Q: The target is large ribosomal subunit protein uL29 from Thermus: MKLSEVKKALEEARKLSPVELEKLIRQKKRELMELRFQASIGQLSQNHKIRETRKMIARLLTVWNEKRRQNA

The starting binder is an antibody Fv: VH: QVQLVQSGAEVKKPGSSVKVSCKASGGSSRRLLISWVRQAPGQGLEWMGWIAFKYGRTNYAQKFQGRVIITADESSNTAYMELNSLKSEDTAVYYCAKGRLEFDEEADPFILLGLDIWGQGTMVTVSS VL: DIVLTQTPLSLPVSLGDQASISCRSSQSVLENKGKTYVHWYLQKPGQSPKLLIYKISSRASGVPDRFSGSGSGTDFTLKISRVEAEDLGVYFCSQAGERFRTTFGAGTKLELK

Predicted complex (target, then binder):
Amino acid sequence: MKLSEVKKALEEARKLSPVELEKLIRQKKRELMELRFQASIGQLSQNHKIRETRKMIARLLTVWNEKRRQNA
Amino acid sequence: QVQLVQSGAEVKKPGSSVKVSCKASGGSSRRLLISWVRQAPGQGLEWMGWIAFKYGRTNYAQKFQGRVIITADESSNTAYMELNSLKSEDTAVYYCAKGRLEFDEEADPFILLGLDIWGQGTMVTVSS
Amino acid sequence: DIVLTQTPLSLPVSLGDQASISCRSSQSVLENKGKTYVHWYLQKPGQSPKLLIYKISSRASGVPDRFSGSGSGTDFTLKISRVEAEDLGVYFCSQAGERFRTTFGAGTKLELK
């Protein structure tokens, strides 16, 4: 995933409400679970998608923690 | 709660084929993995292979490679096991069983934690 | 594929005895982040097998605490602290490795003396 795409995704994530962001994080975790299942059964041809999805979840959690501290 | 219901007993002649069905009900078919395991009279359990329903992906035990075909119909949540070129040694009870899968955010692949739901078994008798 | 060797093949007991069943693998069973993939099944006469213990020591739903599993590396053990009549049958150890390829031990028949 290109750096510009990461920056744009983070900008969009910061515009979300805490509820919307939590929903997006849950969606990405479901996507990760599916990618890992595909890999486990020998179906996944693009293993980098697992790493990219993990990284995006970590970035979204960072944004979520920032929102939580600002609302305190 | 998943339940597995198999087709009825069959009597077959050597050289023929058998196709056993296994219908999964009472649960989600997402990431459904069905294994086939057989047991000859008075003998132990012998894994034949599995199918992952969503992708139709299969994996077969080496002993049965080339003779077994496992398929699934996702719309009916039914798996099928077909064994070709039957011999008297293929006389056995054939079970389908659902895999218990573990997902852990730290685990790289999914892990199969055994077979937690079993069908009732299908007796296949091969005799002249 | 990994070969699982069970001992004993037949285990005669009296009700109330402690029972111990061994399962040895031909090579070290894969551990992933402290999790191990050896499982135990009980098949009672005339019934389908039933998952008893998964991940070496975790009891499946509804399994009494008189059943315990242990082991590591290549050596695994199932213990029954006080055998009851409902425990009689054949016990199988199993493992599922890469790509969920599964093998079973030959079984241990737990039976009355």

How does it sit on the target?

A: All structures and binding changes here are computed predictions, not measurements. Numbering is sequential along each chain, and binder residues are labelled heavy or light.

The antibody covers a helix end and the following loop, target M33 to Q43. Heavy L101, F103 and F110 surround target M33, R36 and F37, while heavy W50, A52 and light F100 meet target I41. Heavy Y55 spans helix and loop. Salt bridges link heavy R31 and K54 to target E34, and heavy D108 to target R36 and R54.

Q: What does heavy Y55M + D108E do in the first round?

A: It is predicted to be harmful. Heavy Y55 hydrogen-bonds to target E34 and Q38, which methionine's side chain cannot replicate, and glutamate lengthens the acid facing target R36 and R54. The variant cannot be placed reliably, so its contacts are unknown.

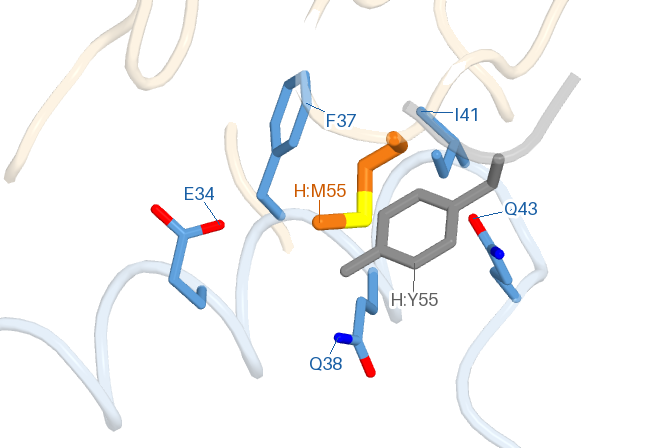
Heavy Y55M near target E34, F37, Q38, I41 and Q43, with the old side chain gray, the new orange and target residues blue. Each close-up shows one of several predicted models, with close polar atoms joined by dashes; some don't hold up in repeat predictions, and the text doesn't count them.

Q: And heavy R31P + A52L?

A: Computed binding goes down sharply, so the starting design stays. Proline cannot keep heavy R31's salt bridge to target E34, and leucine may crowd target I41. Both are inferences, since this pose is also uncertain.

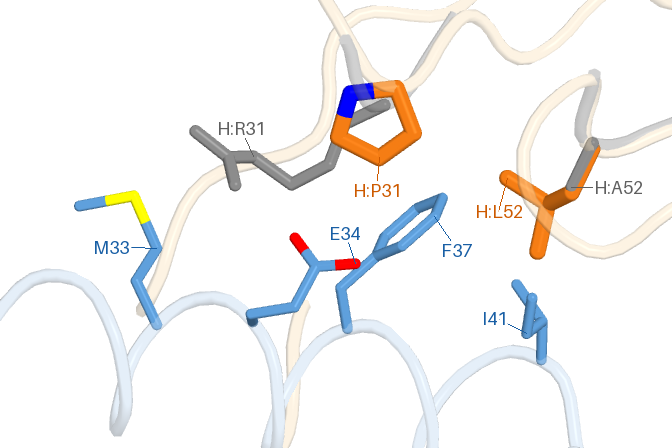
Heavy R31P + A52L, laid onto the earlier pose, near target M33, E34, F37 and I41.

Q: How about heavy R57K + L115F?

A: This is predicted to bind better and becomes the best design so far. Lysine stays against target I41 but gives up arginine's hydrogen bonds to the backbone of target I41 and G42. Heavy 115 has no lasting target contact either way, and heavy R30 now touches target E34. These contacts do not clearly explain the gain.

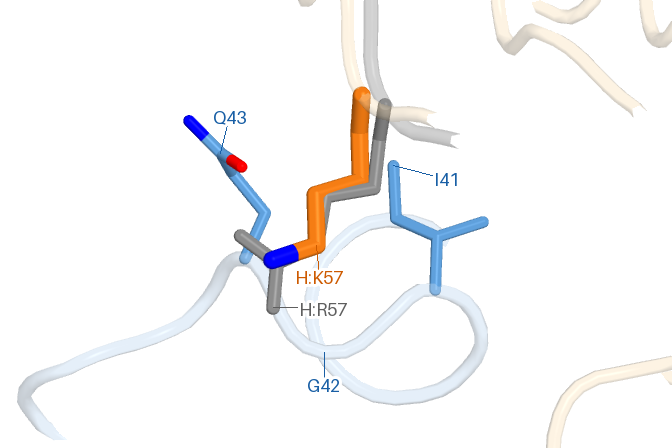
Heavy R57K beside target I41, G42 and Q43.

Q: What comes of adding heavy A52V + light R99Y?

A: The pair is predicted to stabilize the complex and is kept. Valine brings more nonpolar surface to the same target residues, F37 and I41. Tyrosine trades a hydrogen bond to the target A39 backbone for contact with I41, still touching G42, while heavy R30 leaves target E34. Either edit may improve packing around target I41.

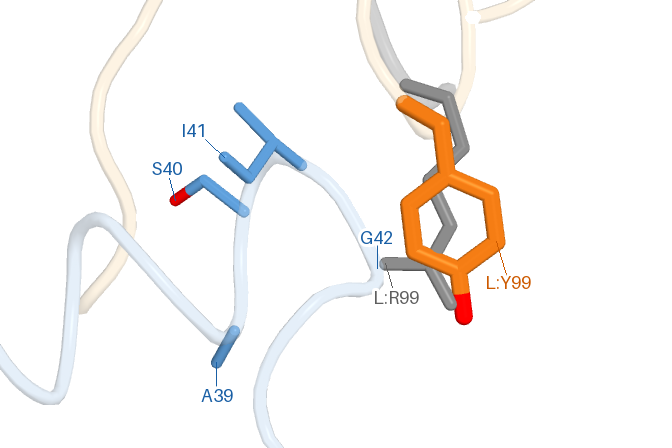
Light R99Y beside target A39, S40, I41 and G42.

Q: And heavy F110N + light Y99V?

A: They are computed to be unfavorable. Asparagine hydrogen-bonds to target S40 and the R36 backbone, but the ring lying against target M33, R36 and F37 is gone. Valine loses target G42, and heavy D108 loses its bridge to target R36. The polar contacts apparently cannot cover these losses.

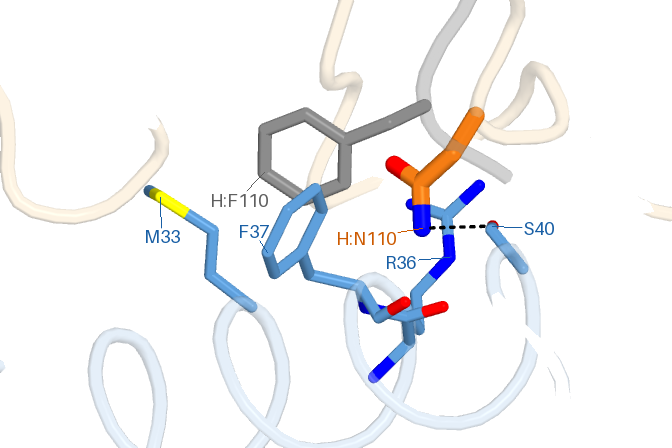
Heavy F110N among target M33, R36, F37 and S40.

Q: What about heavy K54R + D108Y?

A: The edits are predicted to be harmless but bring no gain, and neither is kept. Arginine preserves the salt bridge to target E34. Tyrosine abandons the bridges to target R36 and R54 without finding a stable partner, suggesting those bridges are dispensable.

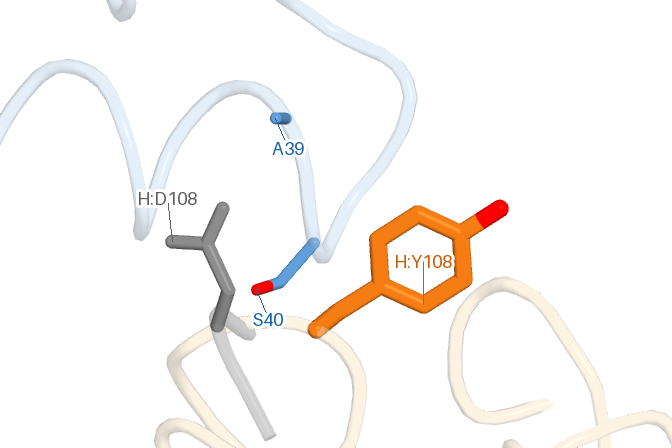
Heavy D108Y, with the old binder laid onto the new pose, near target A39 and S40.

Q: How does heavy K57R + F110L fare?

A: It is predicted to bind worse. Arginine regains its hydrogen bonds to the target backbone, and leucine touches the same residues as phenylalanine. Around target R36, however, heavy F103's packing and heavy D108's salt bridge give way to backbone hydrogen bonds from heavy D104 and A107. Leucine may fit less snugly, though the reversal at heavy 57 could also matter.

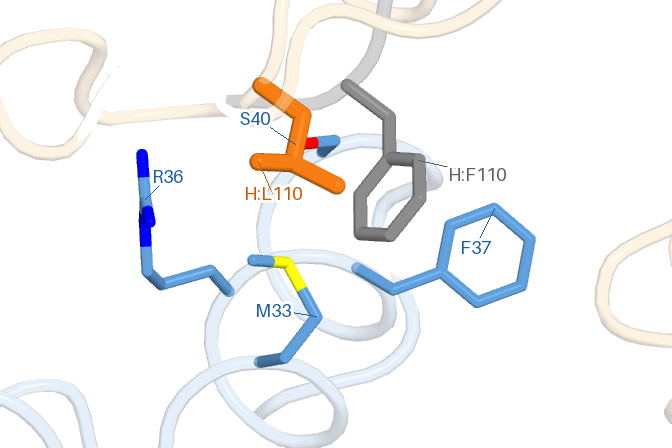
Heavy F110L among target M33, R36, F37 and S40.

Q: What happens with heavy P109A + light Y37F?

A: Computed binding goes up, and both carry forward. Alanine only grazes target S40, where proline rests against it, and light 37 has no consistent target contact before or after. Heavy K57 gains target G42, while heavy D108 loses its bridge to target R54. The contacts leave the improvement unexplained.

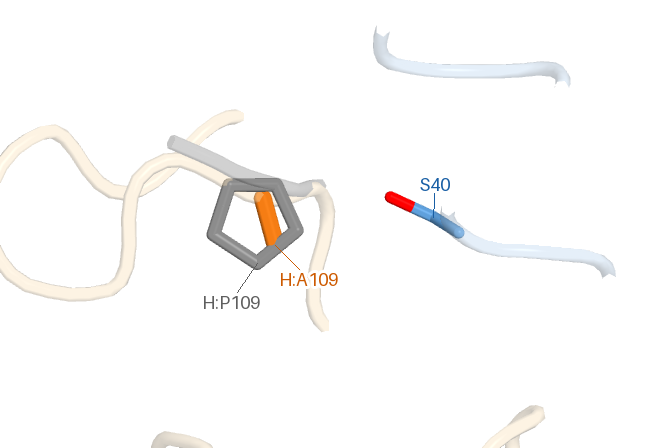
Heavy P109A beside target S40.

Q: And heavy V52F + light Y99A?

A: This is predicted to destabilize the complex greatly. Phenylalanine still meets target F37 and I41, but heavy Y55 loses target F37 and heavy K57 loses target G42, as if the ring displaces its neighbours. Alanine also surrenders tyrosine's contacts with target I41 and G42, merely brushing S40.

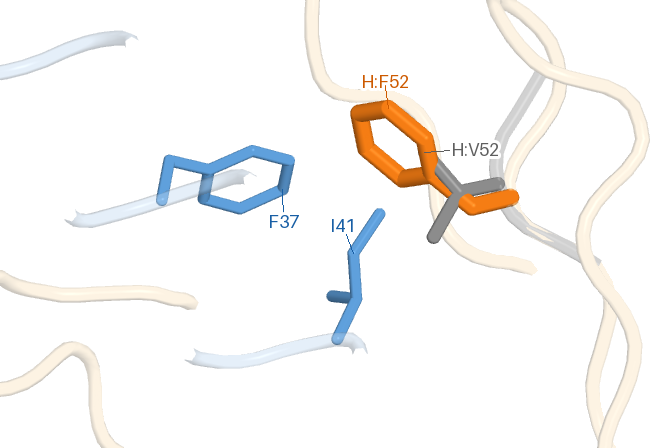
Heavy V52F beside target F37 and I41.

Q: What does the round with heavy D108L + light Y99F show?

A: The pair is predicted to be helpful, giving a new best design so far. Leucine drops the salt bridge to target R36 and hardly reaches it. Phenylalanine keeps target I41 and G42 without the hydroxyl. Shedding polar groups may lower the cost of displacing water, though neither edit is isolated.

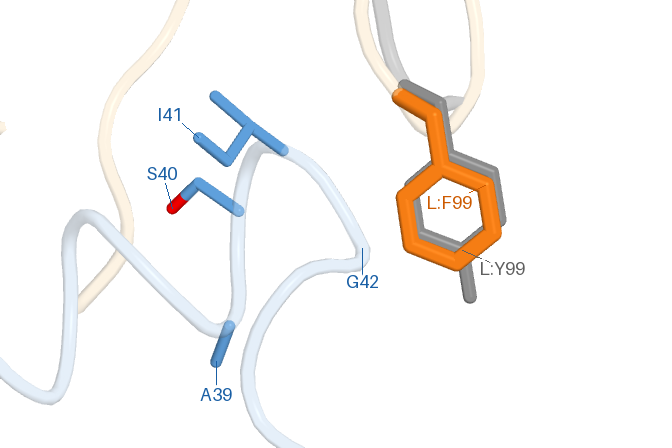
Light Y99F beside target A39, S40, I41 and G42.

Q: How about heavy L108K + F110D?

A: Computed binding goes down. Aspartate retains target F37 and the backbone hydrogen bond to target S40 but loses M33 and R36. Lysine lies against target R36. An acid on a nonpolar patch and two adjacent positive charges are both plausible costs.

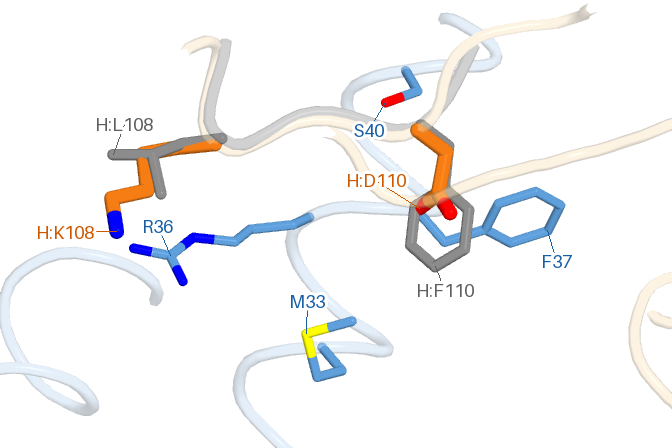
Heavy L108K + F110D near target M33, R36, F37 and S40.

Q: And heavy V52I + F110I?

A: The variant is predicted to bind far worse. Heavy I52 keeps target F37 and I41, but heavy I110 loses target R36. Heavy Y55 shifts from target Q43 to I41, and heavy K57 lets go of target G42 and Q43. Extra bulk at heavy 52 may disturb its loop, compounding the missing ring.

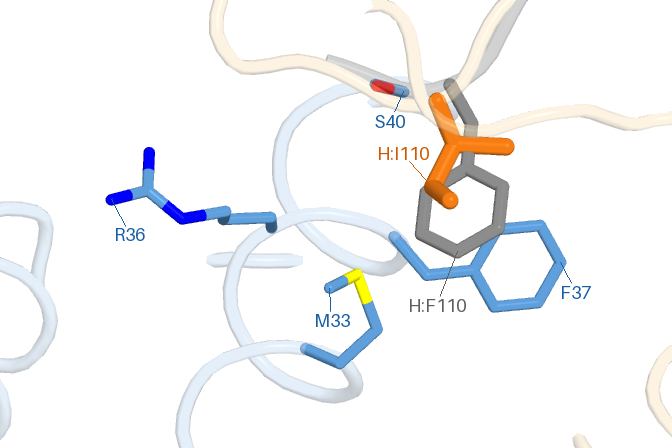
Heavy F110I among target M33, R36, F37 and S40.

Q: What about light E98L + F99L?

A: Computed binding is about unchanged, so the best design so far stands. Neither residue at light 98 holds onto the target. Light L99 keeps target I41 but not G42, and heavy K57 loses target Q43. A sizeable aliphatic side chain may suffice at light 99.

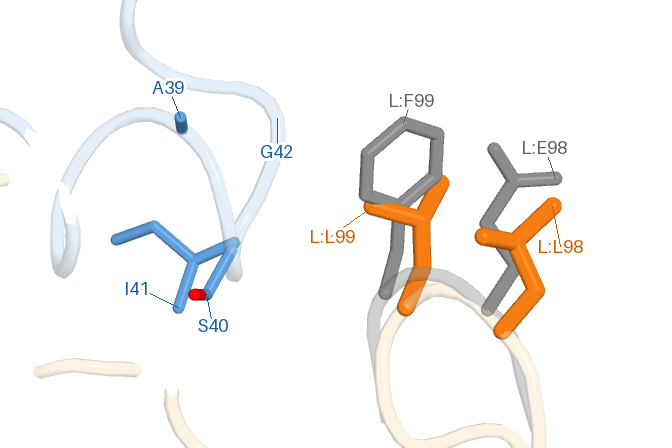
Light E98L + F99L near target A39, S40, I41 and G42.

Q: What follows from heavy Y55R + L108I?

A: The pair is computed to be unfavorable. Arginine hydrogen-bonds to target Q43 but forfeits tyrosine's bonds to target E34 and Q38 and its contact with F37. Heavy K54's bridge to target E34 also disappears, while isoleucine settles against target R36. The losses around target E34 are a likely cause.

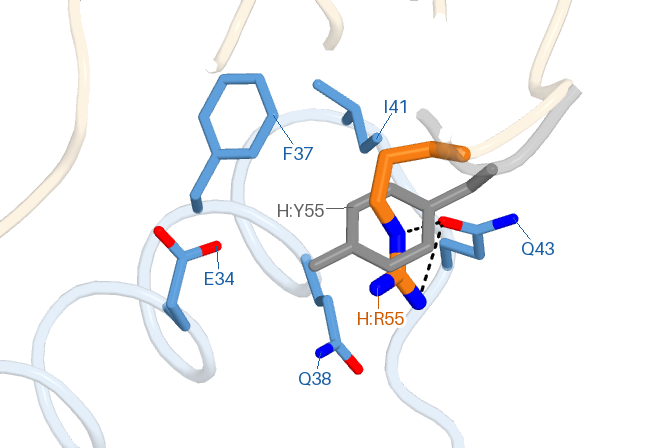
Heavy Y55R near target E34, F37, Q38, I41 and Q43.

Q: And heavy F103S + light F99Y?

A: They are predicted to be harmful. Serine keeps target M33 but loses R36, which forms a salt bridge with heavy E105. Tyrosine retains target I41 and G42, and heavy K57 loses target Q43. The missing ring, the restored hydroxyl or both could be responsible.

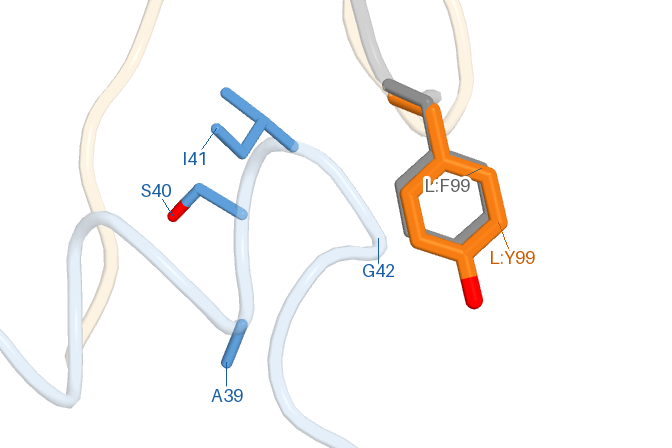
Light F99Y beside target A39, S40, I41 and G42.

Q: Which design is best overall?

A: It carries heavy A52V + R57K + D108L + P109A + L115F and light Y37F + R99F: VH: QVQLVQSGAEVKKPGSSVKVSCKASGGSSRRLLISWVRQAPGQGLEWMGWIVFKYGKTNYAQKFQGRVIITADESSNTAYMELNSLKSEDTAVYYCAKGRLEFDEEALAFILLGFDIWGQGTMVTVSS VL: DIVLTQTPLSLPVSLGDQASISCRSSQSVLENKGKTFVHWYLQKPGQSPKLLIYKISSRASGVPDRFSGSGSGTDFTLKISRVEAEDLGVYFCSQAGEFFRTTFGAGTKLELK

It is predicted to bind far better than the start, with moderate confidence in the modelled interface.

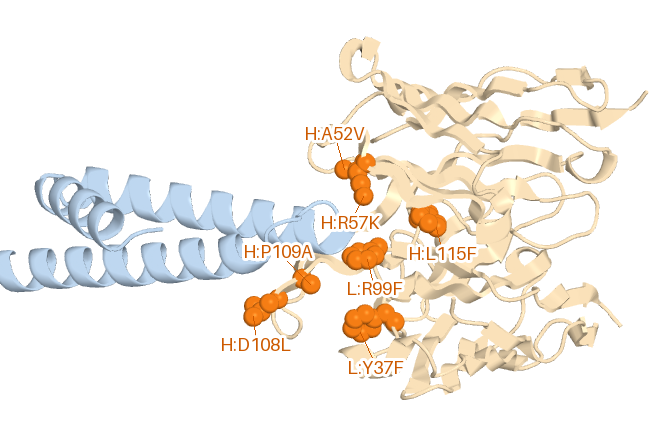
The whole final complex, with the target pale blue, the binder pale orange and side chains that differ from the start as orange spheres.

Q: What does this target want from a binder?

A: The predictions favor nonpolar cover for target M33, F37 and I41, though paired edits make each preference an inference. That means phenylalanines at heavy 103 and 110 beside heavy L101, compact valine at heavy 52, and heavy W50, light F100 and a sizeable hydrophobic residue at light 99 around target I41.

At the polar edge, they favor positive residues at heavy 31 and 54 facing target E34, tyrosine at heavy 55 for target E34 and Q38, and lysine at heavy 57 by the loop. Heavy 108 appears not to need a charge. They disfavor anything larger than valine at heavy 52, small residues at light 99, and giving up the rings at heavy 55, 103 or 110, even for new hydrogen bonds.